# Nanobody changes against an HTH merR-type domain-containing protein

The target was an HTH merR-type domain-containing protein from a Flavobacteriales bacterium.

Target sequence: MNKLDIKGRVLMTPRMLSAAMGVCRQTLRNWEKQGVLVPNRVFGKVYYWEDEIAEELERLNANKHKTYHS

Starting nanobody, numbered sequentially along the chain: QVQLQESGGGLVQPGGSLRLSCAASGRGFSSHSMGWFRQAPGKGREFVASITAITRVTDYTDSVKGRFTISRDNAKNTMYLQMNNLKPEDTATYYCARLRPGRNRFNIADYDHWGQGTQVTVSS

Here is the predicted structure of the unmutated complex.
Amino acid sequence: MNKLDIKGRVLMTPRMLSAAMGVCRQTLRNWEKQGVLVPNRVFGKVYYWEDEIAEELERLNANKHKTYHS
Amino acid sequence: QVQLQESGGGLVQPGGSLRLSCAASGRGFSSHSMGWFRQAPGKGREFVASITAITRVTDYTDSVKGRFTISRDNAKNTMYLQMNNLKPEDTATYYCARLRPGRNRFNIADYDHWGQGTQVTVSS
């Protein structure tokens, strides 16, 4: 299975997510503990739904940009 | 408040090329998978291509593989469809659409925002 595609949705590995967000895996684990990013486990391996991550990234970016309005 | 607007359609000879654009307004372009669909006269609207938001996984219907390329520029809130080696059977109205989060990118019913369409006509 070269493509992580289940029912028309794409899964990301922690490596892919770490690269996409520019953070280390410990940061991903910390975010899981805080309820920010909720992984899925398939046969003991950790994956993330790309669509859920995309929504969270937009939410996190919105919070970081609160302080400036024109 | 999400609005999608296609452009770039036109009349082209067989073997020619066109590049379609889909401009999005409002929030959420960079966080959603996007798709292109087409509808020929007298036929249903069919899936052409899709692209995911982060890893940009692309998928194509079999009849366009190797000829069409979907892409996106999240900084410009724009998705593209480069159409090469166009054939008369590609004649259709082309629509861009935004996928509902958590849904099946191959299922037309899971797309909830649609553009008005742009006509592509390949005349022999």

However plausible they look, all structures and binding effects here were computed, not measured.

## Mutant 1

Computationally, the binder carrying Thr55 to Ser in CDR2 bound less well than the starting design, which remained the running best. Serine kept the packing against target Met12 and the backbone hydrogen bond to target Glu50, but lost threonine's packing and side-chain bond with Glu50. The missing methyl group probably loosened the fit.

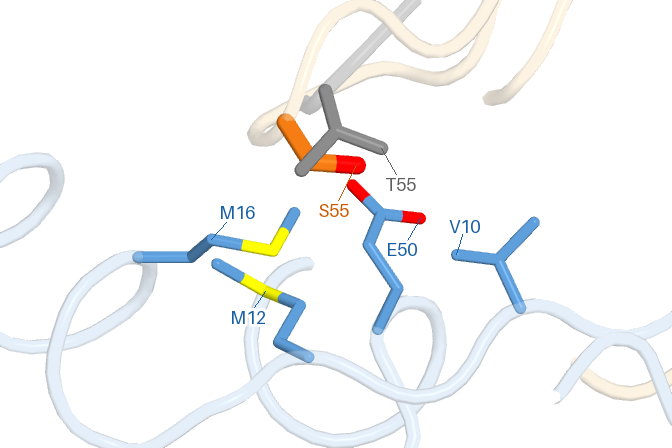
Thr55 to Ser near target Met12 and Glu50, with the old side chain gray, the new one orange and target residues blue. Throughout, dashed lines are the polar contacts of just the one model drawn; the text counts only contacts that most of the models share.

## Mutant 2

Ala53 to Trp, Arg56 to Lys and Val57 to Tyr, all in CDR2, gave a large predicted loss. Ala53 and Arg56 had only grazed the target around Glu50, while Val57 had rested against target Lys3 and Val10. The mutant could not be placed reliably; the added rings may have crowded the interface.

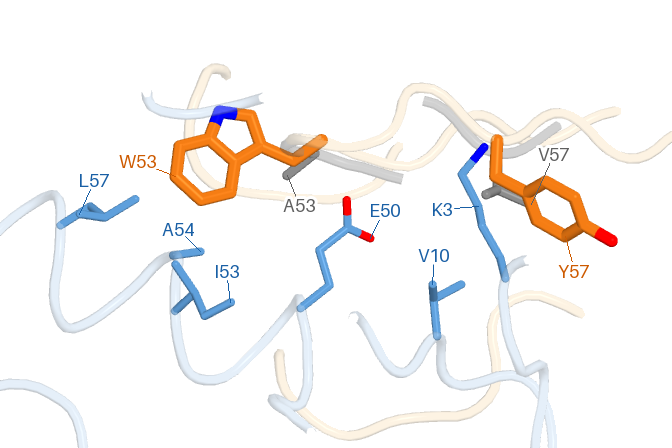
Val57 to Tyr and Ala53 to Trp, with target Lys3, Val10, Glu50 and Ala54.

## Mutant 3

Introducing Arg105 to Tyr in CDR3 was predicted to lower binding sharply. Although close to the like-charged target Lys3, arginine had formed a salt bridge with target Asp5 and hydrogen bonds to the backbone of target Gly8. No dependable binding mode emerged, plausibly because neutral tyrosine could not replace that network.

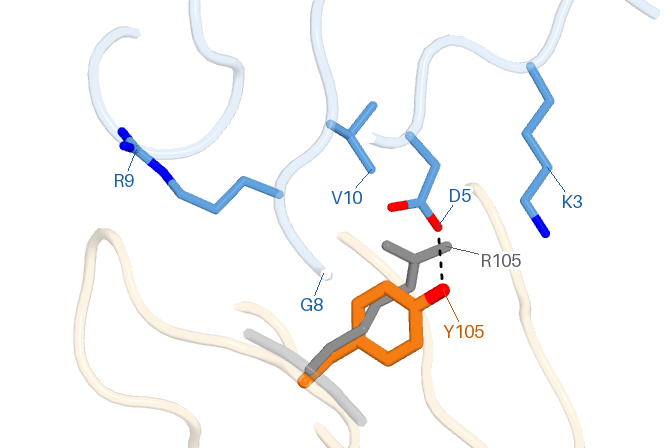
Arg105 to Tyr, with target Lys3, Asp5 and Gly8.

## Mutant 4

Within CDR1, changing Arg27 to Lys and Gly28 to Leu decreased the predicted affinity. Position 27 lost its faint contact with target Glu58 and Ala62, and position 28 lost its backbone hydrogen bond to Glu58. That bond may need a backbone shape that glycine adopts more easily.

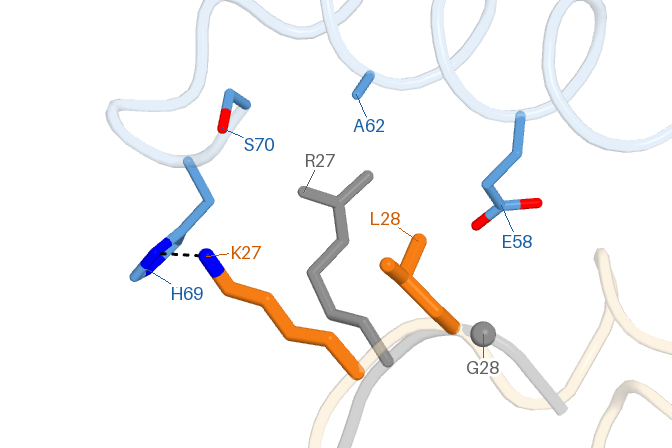
Arg27 to Lys and Gly28 to Leu, with target Glu58 and Ala62.

## Mutant 5

With Gly28 to Gln and, in CDR3, Gly102 to Leu, the binder was predicted to fall far below the running best. Gly28 had bonded to target Glu58, and Gly102 had brushed target Arg9 and Asp51. The mutant's position on the target was uncertain, and either new side chain could have distorted its loop.

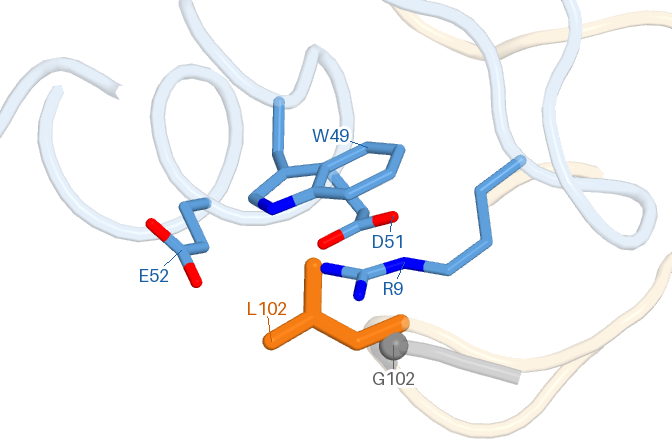
Gly102 to Leu, laid onto the earlier design's pose, with target Arg9 and Asp51.

## Mutant 6

Computationally, the binder carrying Thr55 to Leu bound more favorably and became the running best. Leucine gave up the side-chain hydrogen bond to target Glu50 but kept the backbone bond and the packing against Glu50 and target Met12. Together with the serine result, this suggested that nonpolar bulk mattered more here than a hydroxyl.

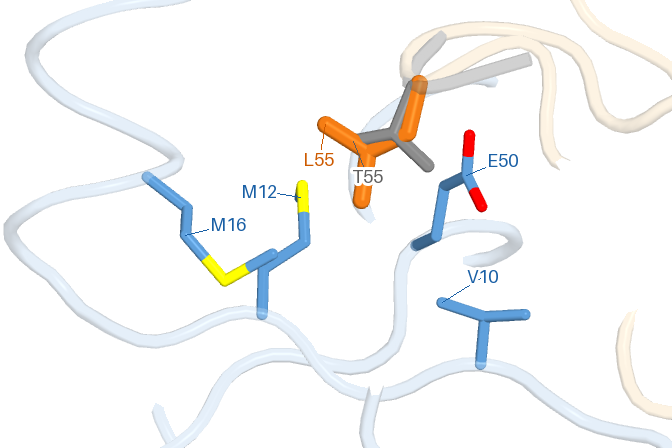
Thr55 to Leu, with target Val10, Met12, Met16 and Glu50.

## Mutant 7

For Ile54 to His with Val57 to Asp, the computed verdict was a heavy loss. Ile54 had nestled against target Met12, Glu50, Ile53 and Ala54, and Val57 against target Lys3 and Val10. No reliable complex was found; polar groups probably suited these largely nonpolar surfaces poorly.

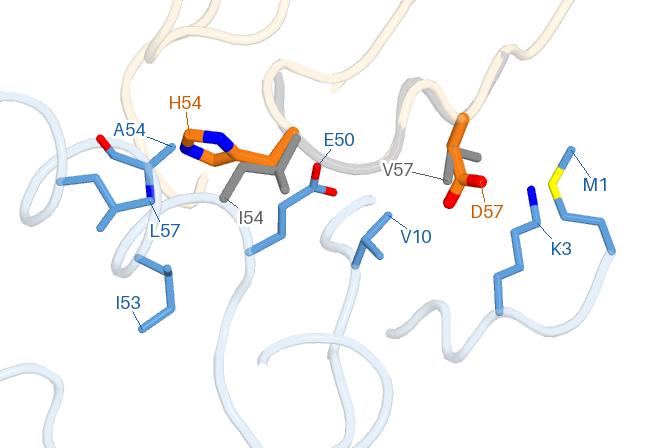
Ile54 to His and Val57 to Asp, laid onto the earlier design's pose, with target Lys3, Val10, Glu50 and Ile53.

## Mutant 8

Introducing Ile54 to Arg alone was predicted to weaken binding greatly, again leaving no trustworthy placement. Despite the nearby acidic target Glu50, a long, charged side chain apparently could not stand in for isoleucine's packing against target Met12, Ile53 and Ala54.

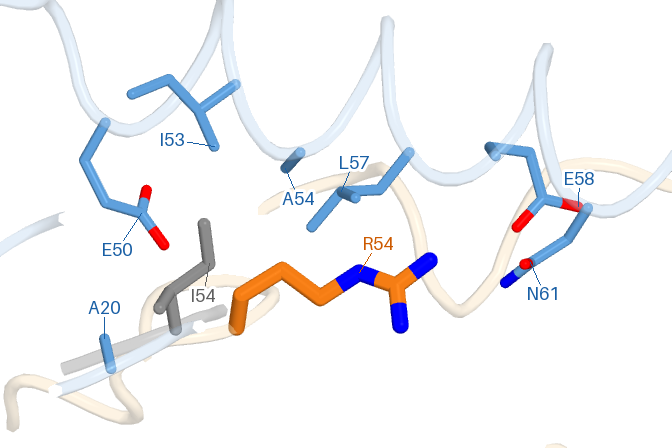
Ile54 to Arg, with target Glu50, Ile53, Ala54 and Leu57.

## Mutant 9

Changing Leu55 back to Thr and Arg56 to Phe reduced the modelled affinity. Threonine regained its side-chain bond to target Glu50 but no longer packed against it, while phenylalanine, like arginine, hardly reached it. Losing leucine could account for the drop, leaving the effect of Phe56 unknown.

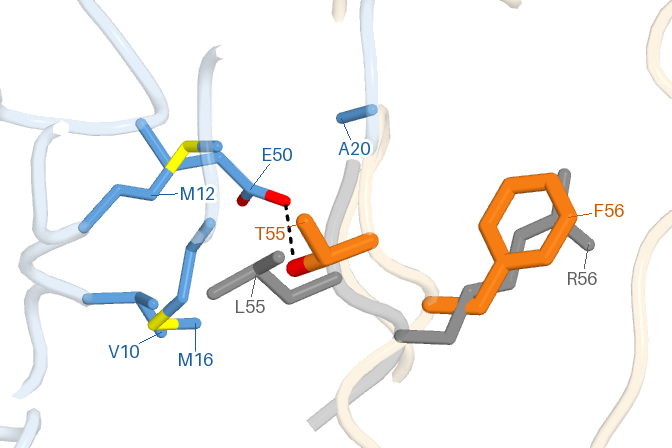
Leu55 to Thr and Arg56 to Phe, with target Met12 and Glu50.

## Mutant 10

With Leu55 to Thr and Val57 to Ile, the binder was expected to bind less well than the running best. Position 55 kept the same contacts through a smaller side chain, while Ile57 touched target Val10 but lost target Lys3. Either change could have contributed.

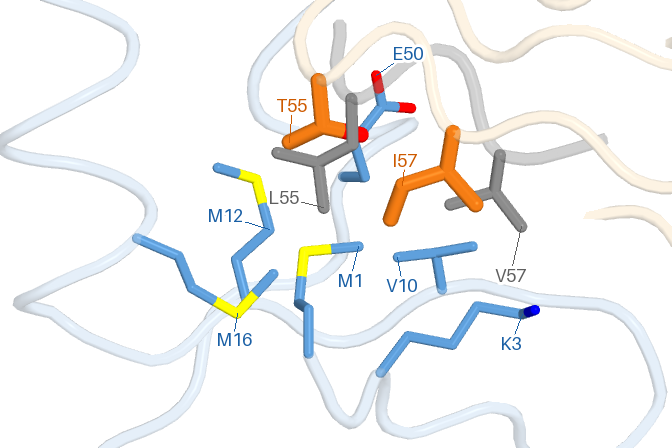
Leu55 to Thr and Val57 to Ile, with target Lys3, Val10, Met12 and Glu50.

## Mutant 11

Computationally, the binder carrying Ser31 to Gly in CDR1 and Ile54 to Leu bound better and became the running best. Position 31 traded packing against target Ala54 and Glu58 for a backbone hydrogen bond to Glu58, and the backbone of binder residues 28 to 30 gained bonds to that same glutamate. Removing the side chain may have let the loop close around the carboxylate. Leu54 kept its hold on target Met12 and Glu50 while shifting from target Ile53 and Ala54 to Leu57. The gain belonged to the pair.

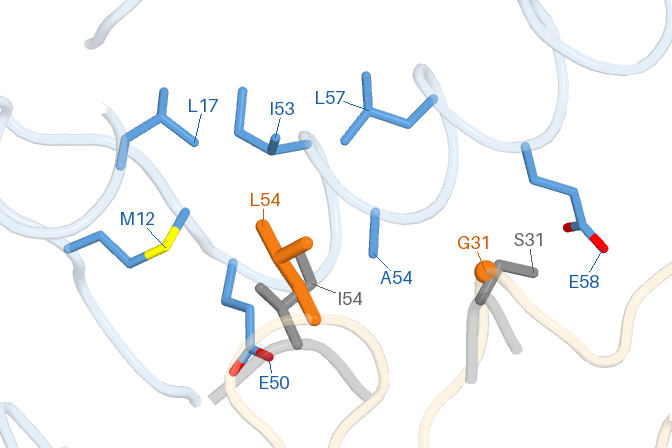
Ile54 to Leu and Ser31 to Gly, with target Met12, Glu50, Leu57 and Glu58.

## Mutant 12

Leu55 to Ile with Arg105 to Asn produced a steep predicted loss. Ile55 kept most of leucine's contacts but missed target Met1. Asn105 lost the salt bridge to target Asp5 and the bonds to target Gly8, and the binder's Asn104 and Phe106 lost their packing around Gly8. New backbone bonds to target Glu50 and Asp51 did not compensate. Given the tyrosine result, removing arginine was the likelier cause.

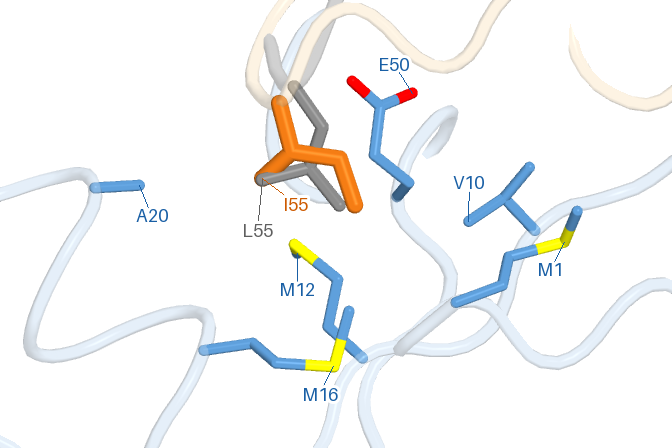
Leu55 to Ile, with target Met1, Met12 and Glu50.

## Mutant 13

Introducing Arg103 to Lys in CDR3 was predicted to leave binding about the same, and it was not kept. Both side chains were positively charged and only skimmed target Gly8 and Arg9, so little seemed to depend on the difference.

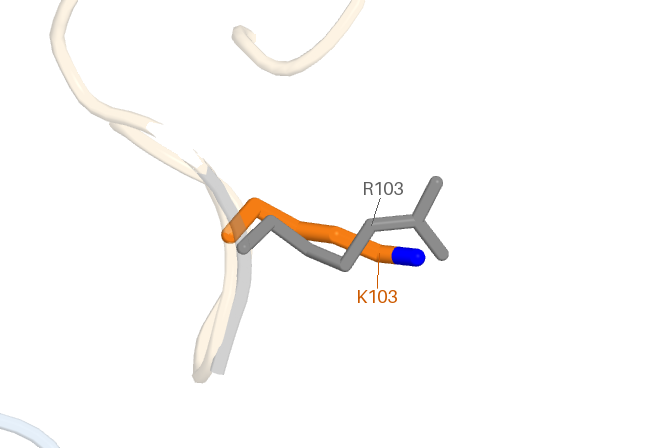
Arg103 to Lys, with no target residue close enough to be drawn.

## Mutant 14

Within CDR3, changing Leu99 to Ala, Pro101 to Val and Arg103 to Lys increased the predicted affinity, and all were carried into the new running best. Proline had packed against target Glu55 alone, whereas valine also reached target Asp51 and Glu52. The binder's Gly102 and Gly31 gained backbone bonds to Asp51 and Glu55, respectively, and its Thr52 settled against target Glu50.

Position 99 made no lasting contact before or after, and Lys103, neutral on its own, stayed peripheral. Val101 was therefore a plausible contributor, though Ala99 could have helped reshape the loop.

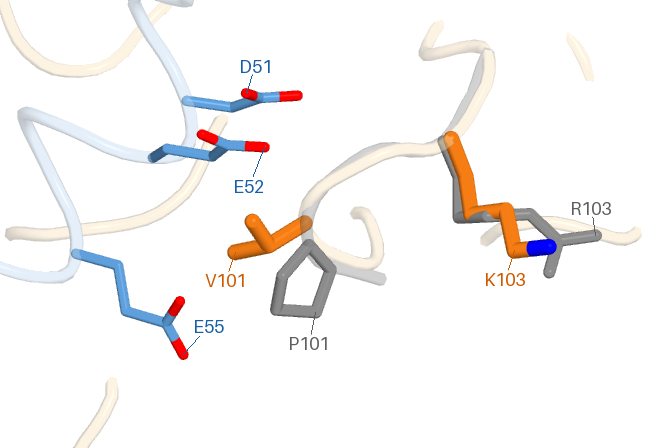
Pro101 to Val and Arg103 to Lys, with target Asp51, Glu52 and Glu55.

## Mutant 15

With Gly31 back to Ser, the binder fell below the running best in predicted binding. Serine packed against target Glu58 but lost glycine's backbone bonds to it and to target Glu55. The binder's Phe29 and Ser30 also lost their backbone bonds to Glu58. This single change supported the idea that glycine let CDR1 approach the target helix closely.

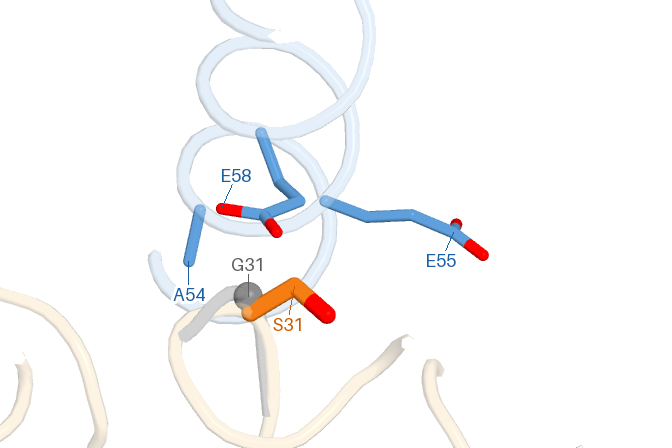
Gly31 to Ser, with target Ala54, Glu55 and Glu58.

## Mutant 16

Computationally, the binder carrying Gly28 to Ser and Val57 to Ile bound less well than the running best. Ile57 added packing against target Val10, but the backbone bonds from binder residues 28 to 30 to target Glu58 disappeared, as did that from Gly31 to target Glu55. Disruption of CDR1 seemed the likelier cause, although neither change was tested alone.

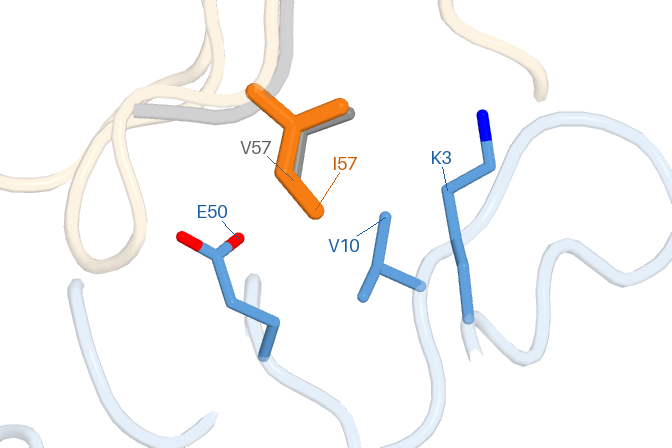
Val57 to Ile, with target Lys3, Val10 and Glu50.

## What the predictions favored

The best design was mutant 14, which had a confidently modelled interface and was predicted to bind far better than the start. It carried Ser31 to Gly, Ile54 to Leu, Thr55 to Leu, Leu99 to Ala, Pro101 to Val and Arg103 to Lys.

Final sequence: QVQLQESGGGLVQPGGSLRLSCAASGRGFSGHSMGWFRQAPGKGREFVASITALLRVTDYTDSVKGRFTISRDNAKNTMYLQMNNLKPEDTATYYCARARVGKNRFNIADYDHWGQGTQVTVSS

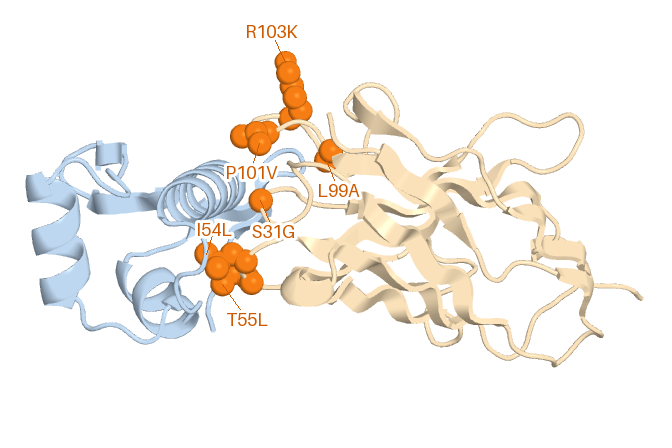
The final complex, with the target pale blue, the binder pale orange and side chains that differ from the start as orange spheres.

In CDR1, the predictions favored glycine at 31 and probably at 28, letting the loop's backbone bond to target Glu58 and Glu55. In CDR2, they favored aliphatic side chains: leucines at 54 and 55 covered target Met12 and its neighbors while their backbones bonded to target Glu50. In CDR3, they favored Arg105 against target Asp5 and Gly8. The best design also placed Val101 and the Gly102 backbone against target Asp51, while position 103 accepted arginine or lysine.

The predictions argued against a charged side chain at binder position 54, smaller polar ones at 55, serine at 31 and replacing Arg105. Mutants that replaced Gly28, Ala53, Arg56, Val57 or Gly102 also fared worse, but always with other changes present, so those warnings were less certain.